# Shaping a minibinder against UPF0235 protein AJ81_00340

The starting design is a 92-residue helical minibinder that lays its first helix across strands, a loop and a helix of its target, UPF0235 protein AJ81_00340 from Thermotogaceae.

Starting design: DEEEDEFERELFIAYFKYQGRRDLRRYLRRVARRRGRRVSERYLRRAERAFVREFERYVRYARRKGYSFKRLYREARRNLRRLLRRIYRRVQ

Target: MARVRIKVNPGARHESIEVMGDGTIKVGVTAPAVEGKANDAVCELLAKRLSLRKSDVKIVAGKTSKLKQMELPLSLEEIYRRLNRPPESRVVK

The two are predicted to dock like this:
Amino acid sequence: MARVRIKVNPGARHESIEVMGDGTIKVGVTAPAVEGKANDAVCELLAKRLSLRKSDVKIVAGKTSKLKQMELPLSLEEIYRRLNRPPESRVVK
Amino acid sequence: DEEEDEFERELFIAYFKYQGRRDLRRYLRRVARRRGRRVSERYLRRAERAFVREFERYVRYARRKGYSFKRLYREARRNLRRLLRRIYRRVQ
Repeated sequence: MARVRIKVNPGARHESIEVMGDGTIKVGVTAPAVEGKANDAVCELLAKRLSLRKSDVKIVAGKTSKLKQMELPLSLEEIYRRLNRPPESRVVK
Repeated sequence: DEEEDEFERELFIAYFKYQGRRDLRRYLRRVARRRGRRVSERYLRRAERAFVREFERYVRYARRKGYSFKRLYREARRNLRRLLRRIYRRVQ
């Protein structure tokens, strides 16, 4: 399990994930800044991008804040590695 | 507070290692291309391992000297290119 710092930009025009210089993961979601909806969208987007189940992605701090902490069943290096790969154009093995 | 600073330090260390490995690969390919050559994936991975070892040694030094996260962050980022060149010379 690794803990990461997320900065959420709700109501964005496009979904986006960008890692900032200090390692904070900036996440843009189109869901509005209504509690629960933006959080759900962030978890879904990260689960998809990291190839995790949504149940494996948990906000552990800052649920009512744009600056959140999440726990993930990956090492920090693996998290950052997966976030650097291009958005998925899935080719089944 | 100290717990938050340690969390931020851990995140920065992990991301800086990732970013430095990526930038080192780009740098080595650029140098080789300028000389009309290509680099093997095996050579790149060896260079990345050397970078990680060097950076982790620097982190241990910084902790022993009592560097704040702010100082570690500034110095690591300011000197990234110089660090990459030093690693390049070591893996020659």

Along binder helix 1, Phe7, Glu8 and Leu11 meet the target's strands, Ala14 and Tyr18 face its helix, and Tyr15 reaches its Gly21–Asp22 loop. Binder Tyr73, on helix 3, also touches that loop. All structures and binding outcomes here are computed predictions, with nothing measured in the laboratory.

## Trial 1

Problem: Binder Phe7 rests against target Arg3, Val4, Arg5 and Gln69. How does p.Phe7Tyr compare with the starting design, the initial running best?

Solution: It ranks lower, and its placement on the target is uncertain. The added hydroxyl may be hard to accommodate against these strands.

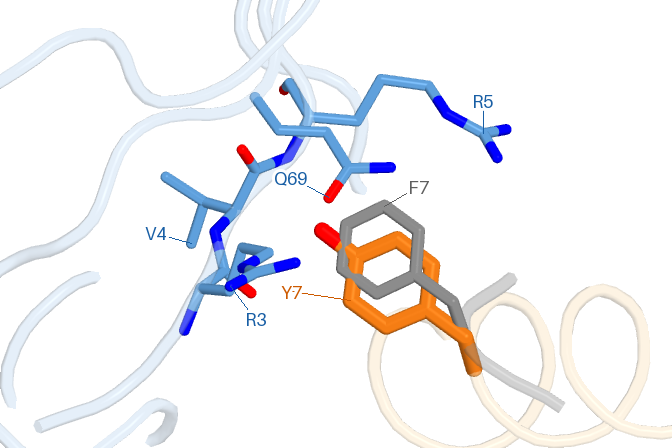
The p.Phe7Tyr site, with the old side chain gray, the new one orange, and target Arg3, Val4, Arg5 and Gln69 blue. The close-ups each come from a single predicted structure, whose polar contacts are dashed; a bond that most other predictions lack is treated as absent in the text.

## Trial 2

Problem: Binder Ala14, Tyr15 and Tyr18 surround target Tyr80, and Tyr18 hydrogen-bonds to target Asn84. What follows from p.Ala14Trp + p.Tyr15Ile + p.Tyr18Phe?

Solution: The variant ranks far lower, with no reliable bound arrangement. Crowding by tryptophan, a lost ring and a lost hydrogen bond are all plausible causes that this trial cannot separate.

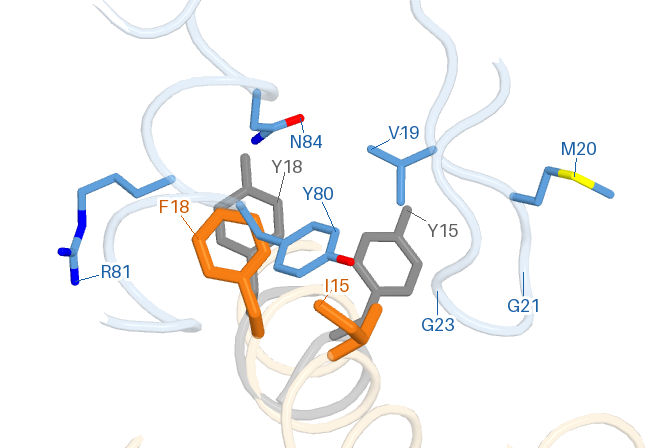
Mutations p.Tyr15Ile + p.Tyr18Phe beside target Val19, Tyr80, Arg81 and Asn84.

## Trial 3

Problem: Binder Leu11 reaches target Val4, Arg5 and Leu76. What does shortening it with p.Leu11Ala do?

Solution: The design ranks far lower and cannot be placed confidently. A methyl group is probably too short to fill the space between the target's strand and helix.

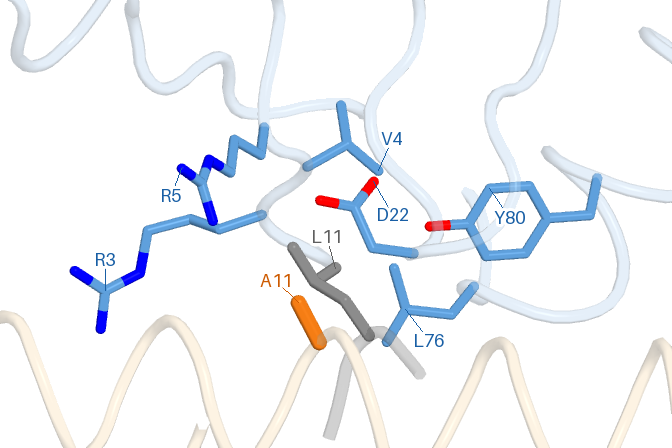
Mutation p.Leu11Ala among target Val4, Arg5, Leu76 and Tyr80.

## Trial 4

Problem: Binder Ala14 touches target Leu76 and Tyr80. How does the larger hydrophobic side chain of p.Ala14Leu fare?

Solution: It ranks far lower, without a dependable pose. The helices likely approach too closely here to admit leucine, even though the neighbours are hydrophobic.

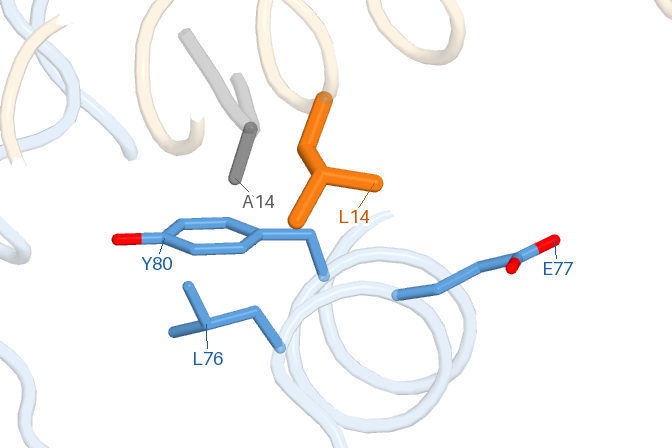
Mutation p.Ala14Leu facing target Leu76, Glu77 and Tyr80.

## Trial 5

Problem: The ring of binder Phe7 lies against target Arg3 and Arg5. What happens when p.Phe7Asp puts a negative charge there?

Solution: The result ranks far lower, and no clear binding mode emerges. Any attraction to the arginines apparently fails to replace the ring's broad packing surface.

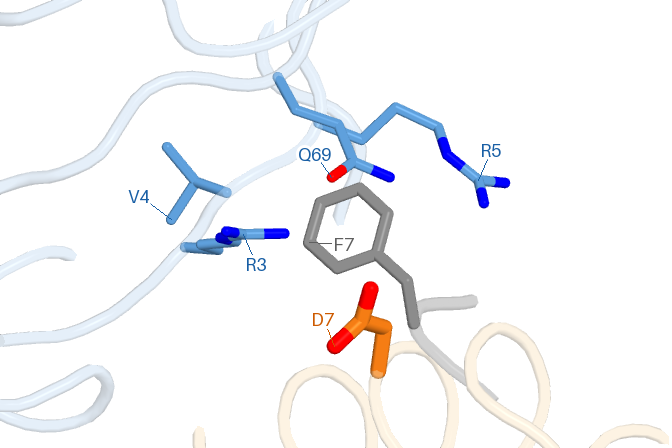
Mutation p.Phe7Asp with target Arg3, Val4, Arg5 and Gln69.

## Trial 6

Problem: Binder Tyr73 leans on target Gly21 and Asp22. Where does p.Tyr73Asp rank?

Solution: Lower than the running best, with its docking left in doubt. Aspartate gives up the ring and may also be repelled by target Asp22.

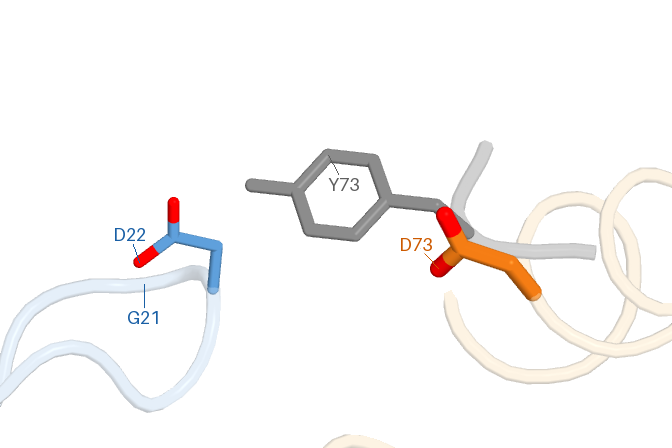
Mutation p.Tyr73Asp next to target Gly21 and Asp22.

## Trial 7

Problem: Binder Tyr15 contacts target Val19, Gly21, Gly23 and Tyr80. Binder Tyr18 meets target Tyr80, Arg81 and Asn84, while binder Arg22 grazes that asparagine. What does p.Tyr15Phe + p.Tyr18His + p.Arg22Val do?

Solution: It ranks about level and is not kept. Each new residue retains its predecessor's neighbours, although His18 lacks the hydrogen bond to target Asn84. Preserved ring packing may explain the tie.

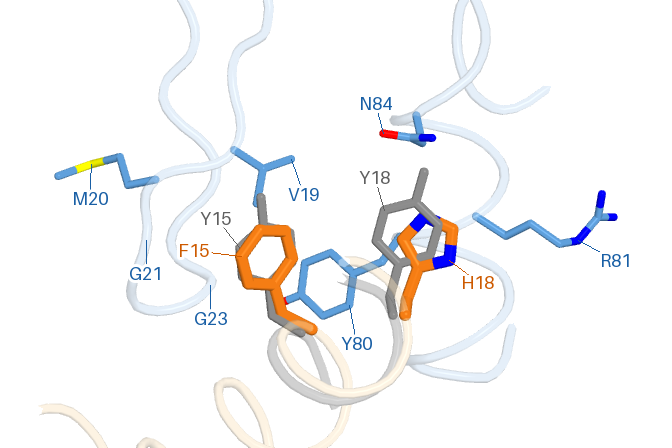
Mutations p.Tyr15Phe + p.Tyr18His near target Val19, Tyr80, Arg81 and Asn84.

## Trial 8

Problem: Binder Phe7 covers the target's strands, binder Glu8 forms a salt bridge with target Arg5, and binder Tyr18 hydrogen-bonds to target Asn84. How does p.Phe7Leu + p.Glu8Ala + p.Tyr18Gln compare?

Solution: This combination ranks far lower and yields no trustworthy pose. Losing both rings may remove too much packing, but no individual mutation can be blamed.

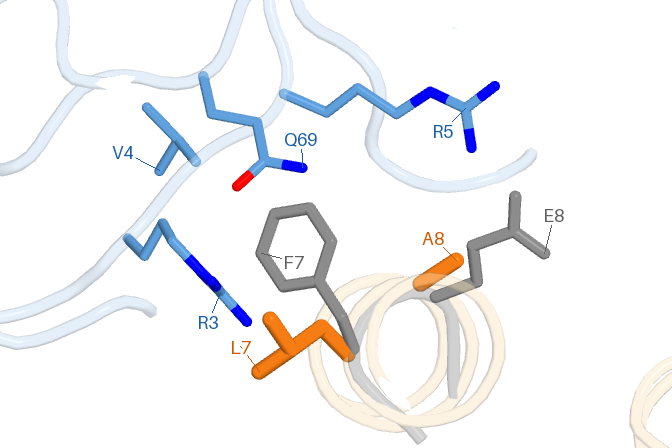
Mutations p.Phe7Leu + p.Glu8Ala, laid onto the earlier design's pose, by target Arg3, Val4, Arg5 and Gln69.

## Trial 9

Problem: The methyl group of binder Ala14 sits against target Leu76 and Tyr80. What is the effect of p.Ala14Asp?

Solution: The variant ranks far lower, its position unresolved. Aspartate probably adds unwelcome bulk, and stripping water from its charge would be costly.

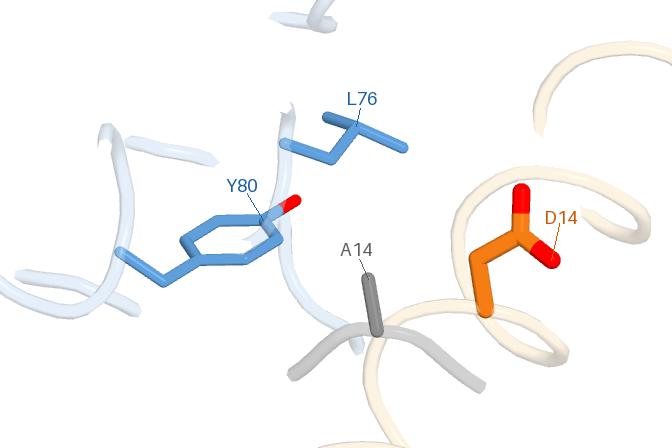
Mutation p.Ala14Asp against target Leu76 and Tyr80.

## Trial 10

Problem: Binder Glu4 brushes target Arg5 and Gln69, which binder Phe7 also contacts, while binder Lys17 has no consistent target partner. Where does p.Glu4Leu + p.Phe7Tyr + p.Lys17His rank?

Solution: Far lower, with no convincing placement. Since p.Phe7Tyr alone costs less, the other mutations seem to add to the penalty, for reasons the contacts do not reveal.

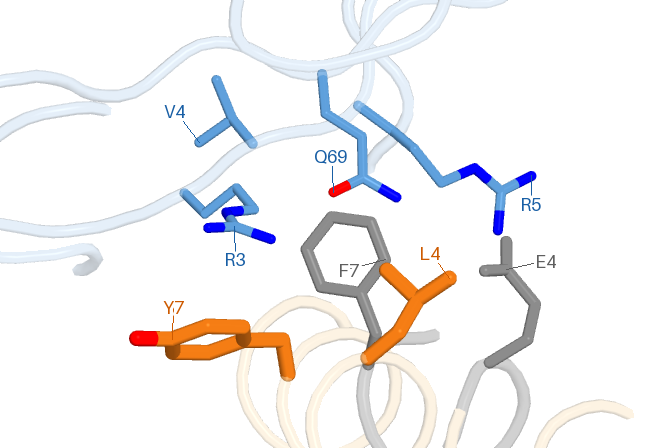
Mutations p.Glu4Leu + p.Phe7Tyr alongside target Arg3, Val4, Arg5 and Gln69.

## Trial 11

Problem: Binder Tyr15 nestles among target Val19, Gly21, Gly23 and Tyr80. What does p.Tyr15Phe do alone?

Solution: It ranks lower, and the pose becomes uncertain. The hydroxyl may help beside the loop, yet the same mutation is tolerated within trial 7. Its effect seems to depend on context, in a way the contacts leave unexplained.

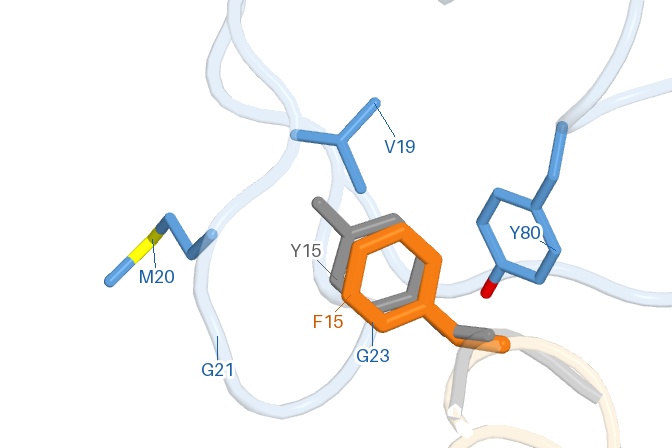
Mutation p.Tyr15Phe amid target Val19, Gly21, Gly23 and Tyr80.

## Trial 12

Problem: Binder Phe7 meets the target's strands, while binder Ala14 and Tyr15 share target Tyr80. How does p.Phe7Asp + p.Ala14Leu + p.Tyr15Val fare?

Solution: It ranks far lower and lacks a reliable interface. The first two mutations each cause a large drop alone, so little can be learned about valine.

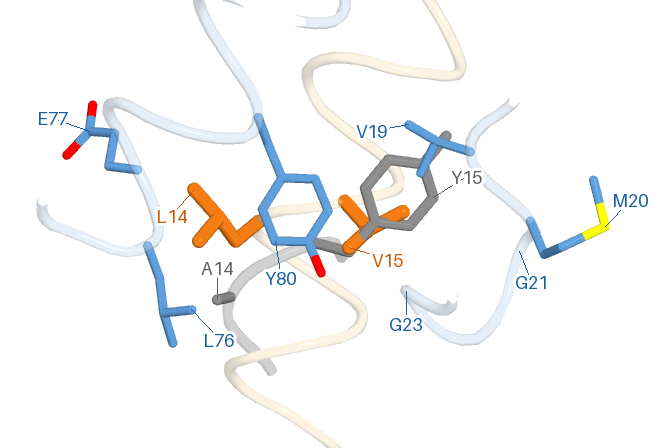
Mutations p.Ala14Leu + p.Tyr15Val with target Val19, Gly21, Leu76 and Tyr80.

## Trial 13

Problem: Binder Ala14 faces target Leu76 and Tyr80. What comes of p.Ala14Ile, whose side chain branches next to the backbone?

Solution: The design ranks far lower, with no settled pose. Leucine, aspartate and isoleucine differ in shape or charge but all exceed alanine in size, which suggests that space is the constraint.

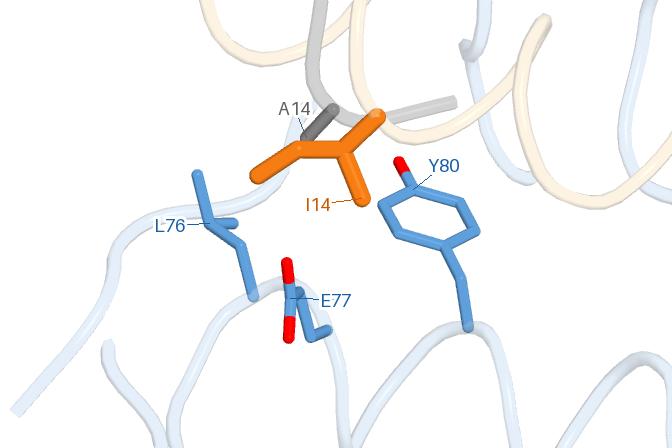
Mutation p.Ala14Ile opposite target Leu76, Glu77 and Tyr80.

## Trial 14

Problem: Binder Glu8 makes a salt bridge with target Arg5. What happens when p.Glu8Arg reverses its charge?

Solution: The variant ranks far higher and becomes the running best. Arg8 forms a salt bridge with target Asp22 and lies against target Arg5 despite their like charges. Binder Phe12 also gains contact with Asp22. Engaging the loop probably outweighs the repulsion, so an existing salt bridge need not be the best pairing available.

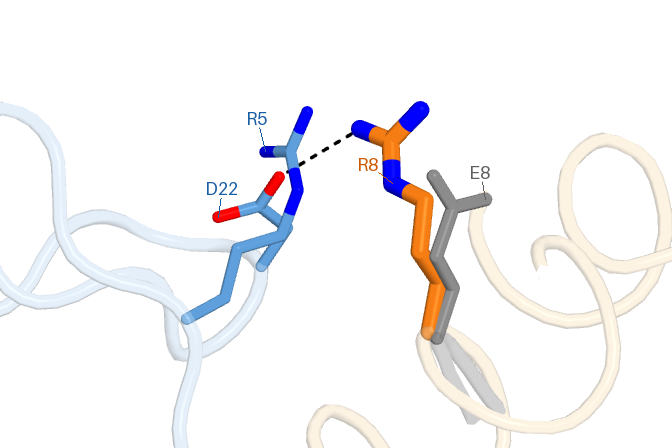
Mutation p.Glu8Arg with target Arg5 and Asp22.

## Trial 15

Problem: In the running best, now carrying Arg8, binder Tyr73 still rests on target Gly21 and Asp22. How does p.Tyr73Asn compare?

Solution: It ranks lower. Asn73 only skims those residues, although binder Phe69 picks up contact with target Asp22. As with aspartate, a short polar side chain seems a poor substitute for the ring.

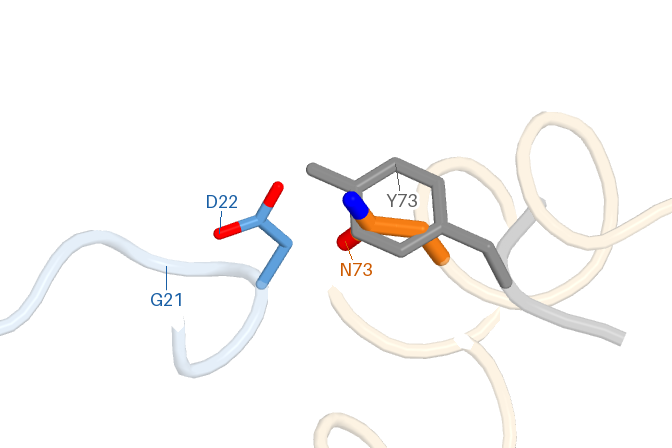
Mutation p.Tyr73Asn near target Gly21 and Asp22.

## Trial 16

Problem: Binder Ile87, on helix 3, makes no lasting contact with the target. Where does p.Ile87Ala rank?

Solution: Higher, so it joins Arg8 in the running best. Ala87 has no steady target partner either, and contacts do not explain the gain. An effect on the binder's own fold is possible, as alanine favours helices.

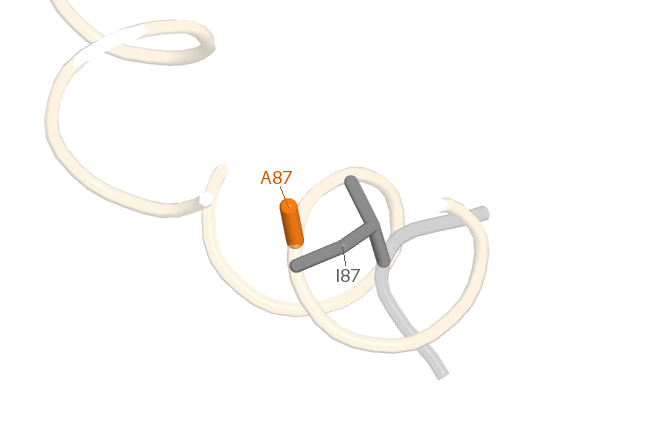
Mutation p.Ile87Ala, with no target residue close enough to draw.

## Trial 17

Problem: Binder Arg9 has no regular target contact, binder Leu11 touches target Val4, Arg5 and Leu76, and binder Tyr18 meets target Tyr80, Arg81 and Asn84. What does p.Arg9Met + p.Leu11Gln + p.Tyr18His do?

Solution: It ranks higher, and all three mutations are carried forward. Gln11 fits against target Val4, Arg5 and Gly23, hydrogen-bonding to the backbone of Arg5 and Gly23 and to Tyr80. His18 still touches target Tyr80 and Asn84 but loses the Arg81 contact and the hydrogen bond, and Met9 gains no target partner. Glutamine may help by combining leucine-like reach with an amide that satisfies polar groups, though its contribution is not isolated.

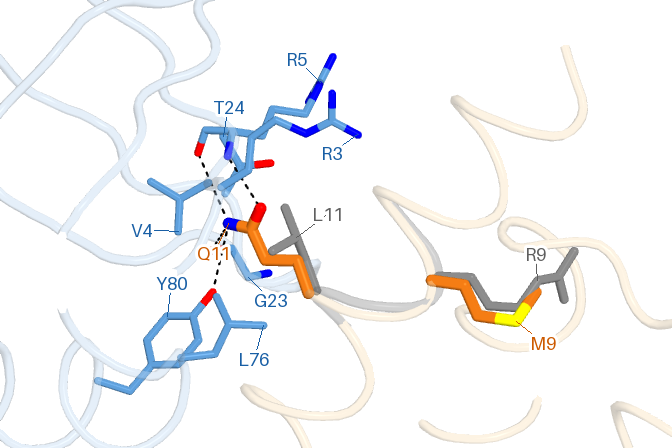
Mutations p.Arg9Met + p.Leu11Gln, shown with target Val4, Arg5, Gly23 and Tyr80.

## Trial 18

Problem: Binder Tyr73 contacts target Gly21 and Asp22. What follows when p.Tyr73Phe removes its hydroxyl?

Solution: The rank is essentially unchanged, and the running best keeps tyrosine. Phe73 covers the same loop residues, suggesting that the ring matters more than the hydroxyl.

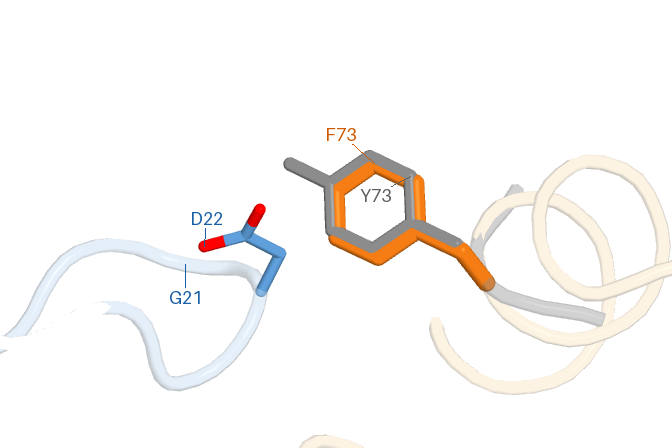
Mutation p.Tyr73Phe beside target Gly21 and Asp22.

## The final design

The best design overall comes from trial 17. It carries p.Glu8Arg + p.Arg9Met + p.Leu11Gln + p.Tyr18His + p.Ile87Ala, ranks far higher than the start, and has a confidently predicted interface.

Final design: DEEEDEFRMEQFIAYFKHQGRRDLRRYLRRVARRRGRRVSERYLRRAERAFVREFERYVRYARRKGYSFKRLYREARRNLRRLLRRAYRRVQ

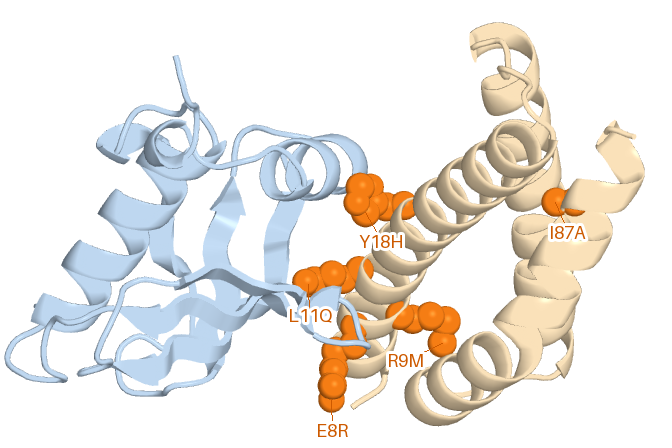
The final complex, with the target pale blue, the binder pale orange, and side chains that differ from the start as orange spheres.

## What this target wants from a binder

The predictions favour an interface carried by binder positions 7, 8, 11, 14, 15 and 18 on helix 1, supported by position 73. They prefer phenylalanine at 7 against the target's strands, and arginine at 8 to reach target Asp22, the change that brings the largest gain. Position 11 appears to need length: leucine serves, and the best design has a glutamine that hydrogen-bonds to the target's backbone.

Against target Leu76, position 14 does best as alanine. Rings are favoured around target Tyr80, with tyrosine the safer choice at 15 and either tyrosine or histidine at 18. At 73, tyrosine or phenylalanine covers the target's loop. At the edges of the final model, binder Glu4, Arg21 and Arg22 make polar contacts with target Gln69, Glu77 and Asn84 respectively, though none is tested alone.

For predicted binding, the changes to avoid are enlarging position 14, cutting 11 back to alanine, putting tyrosine or aspartate at 7, and replacing the ring at 73 with a short polar side chain.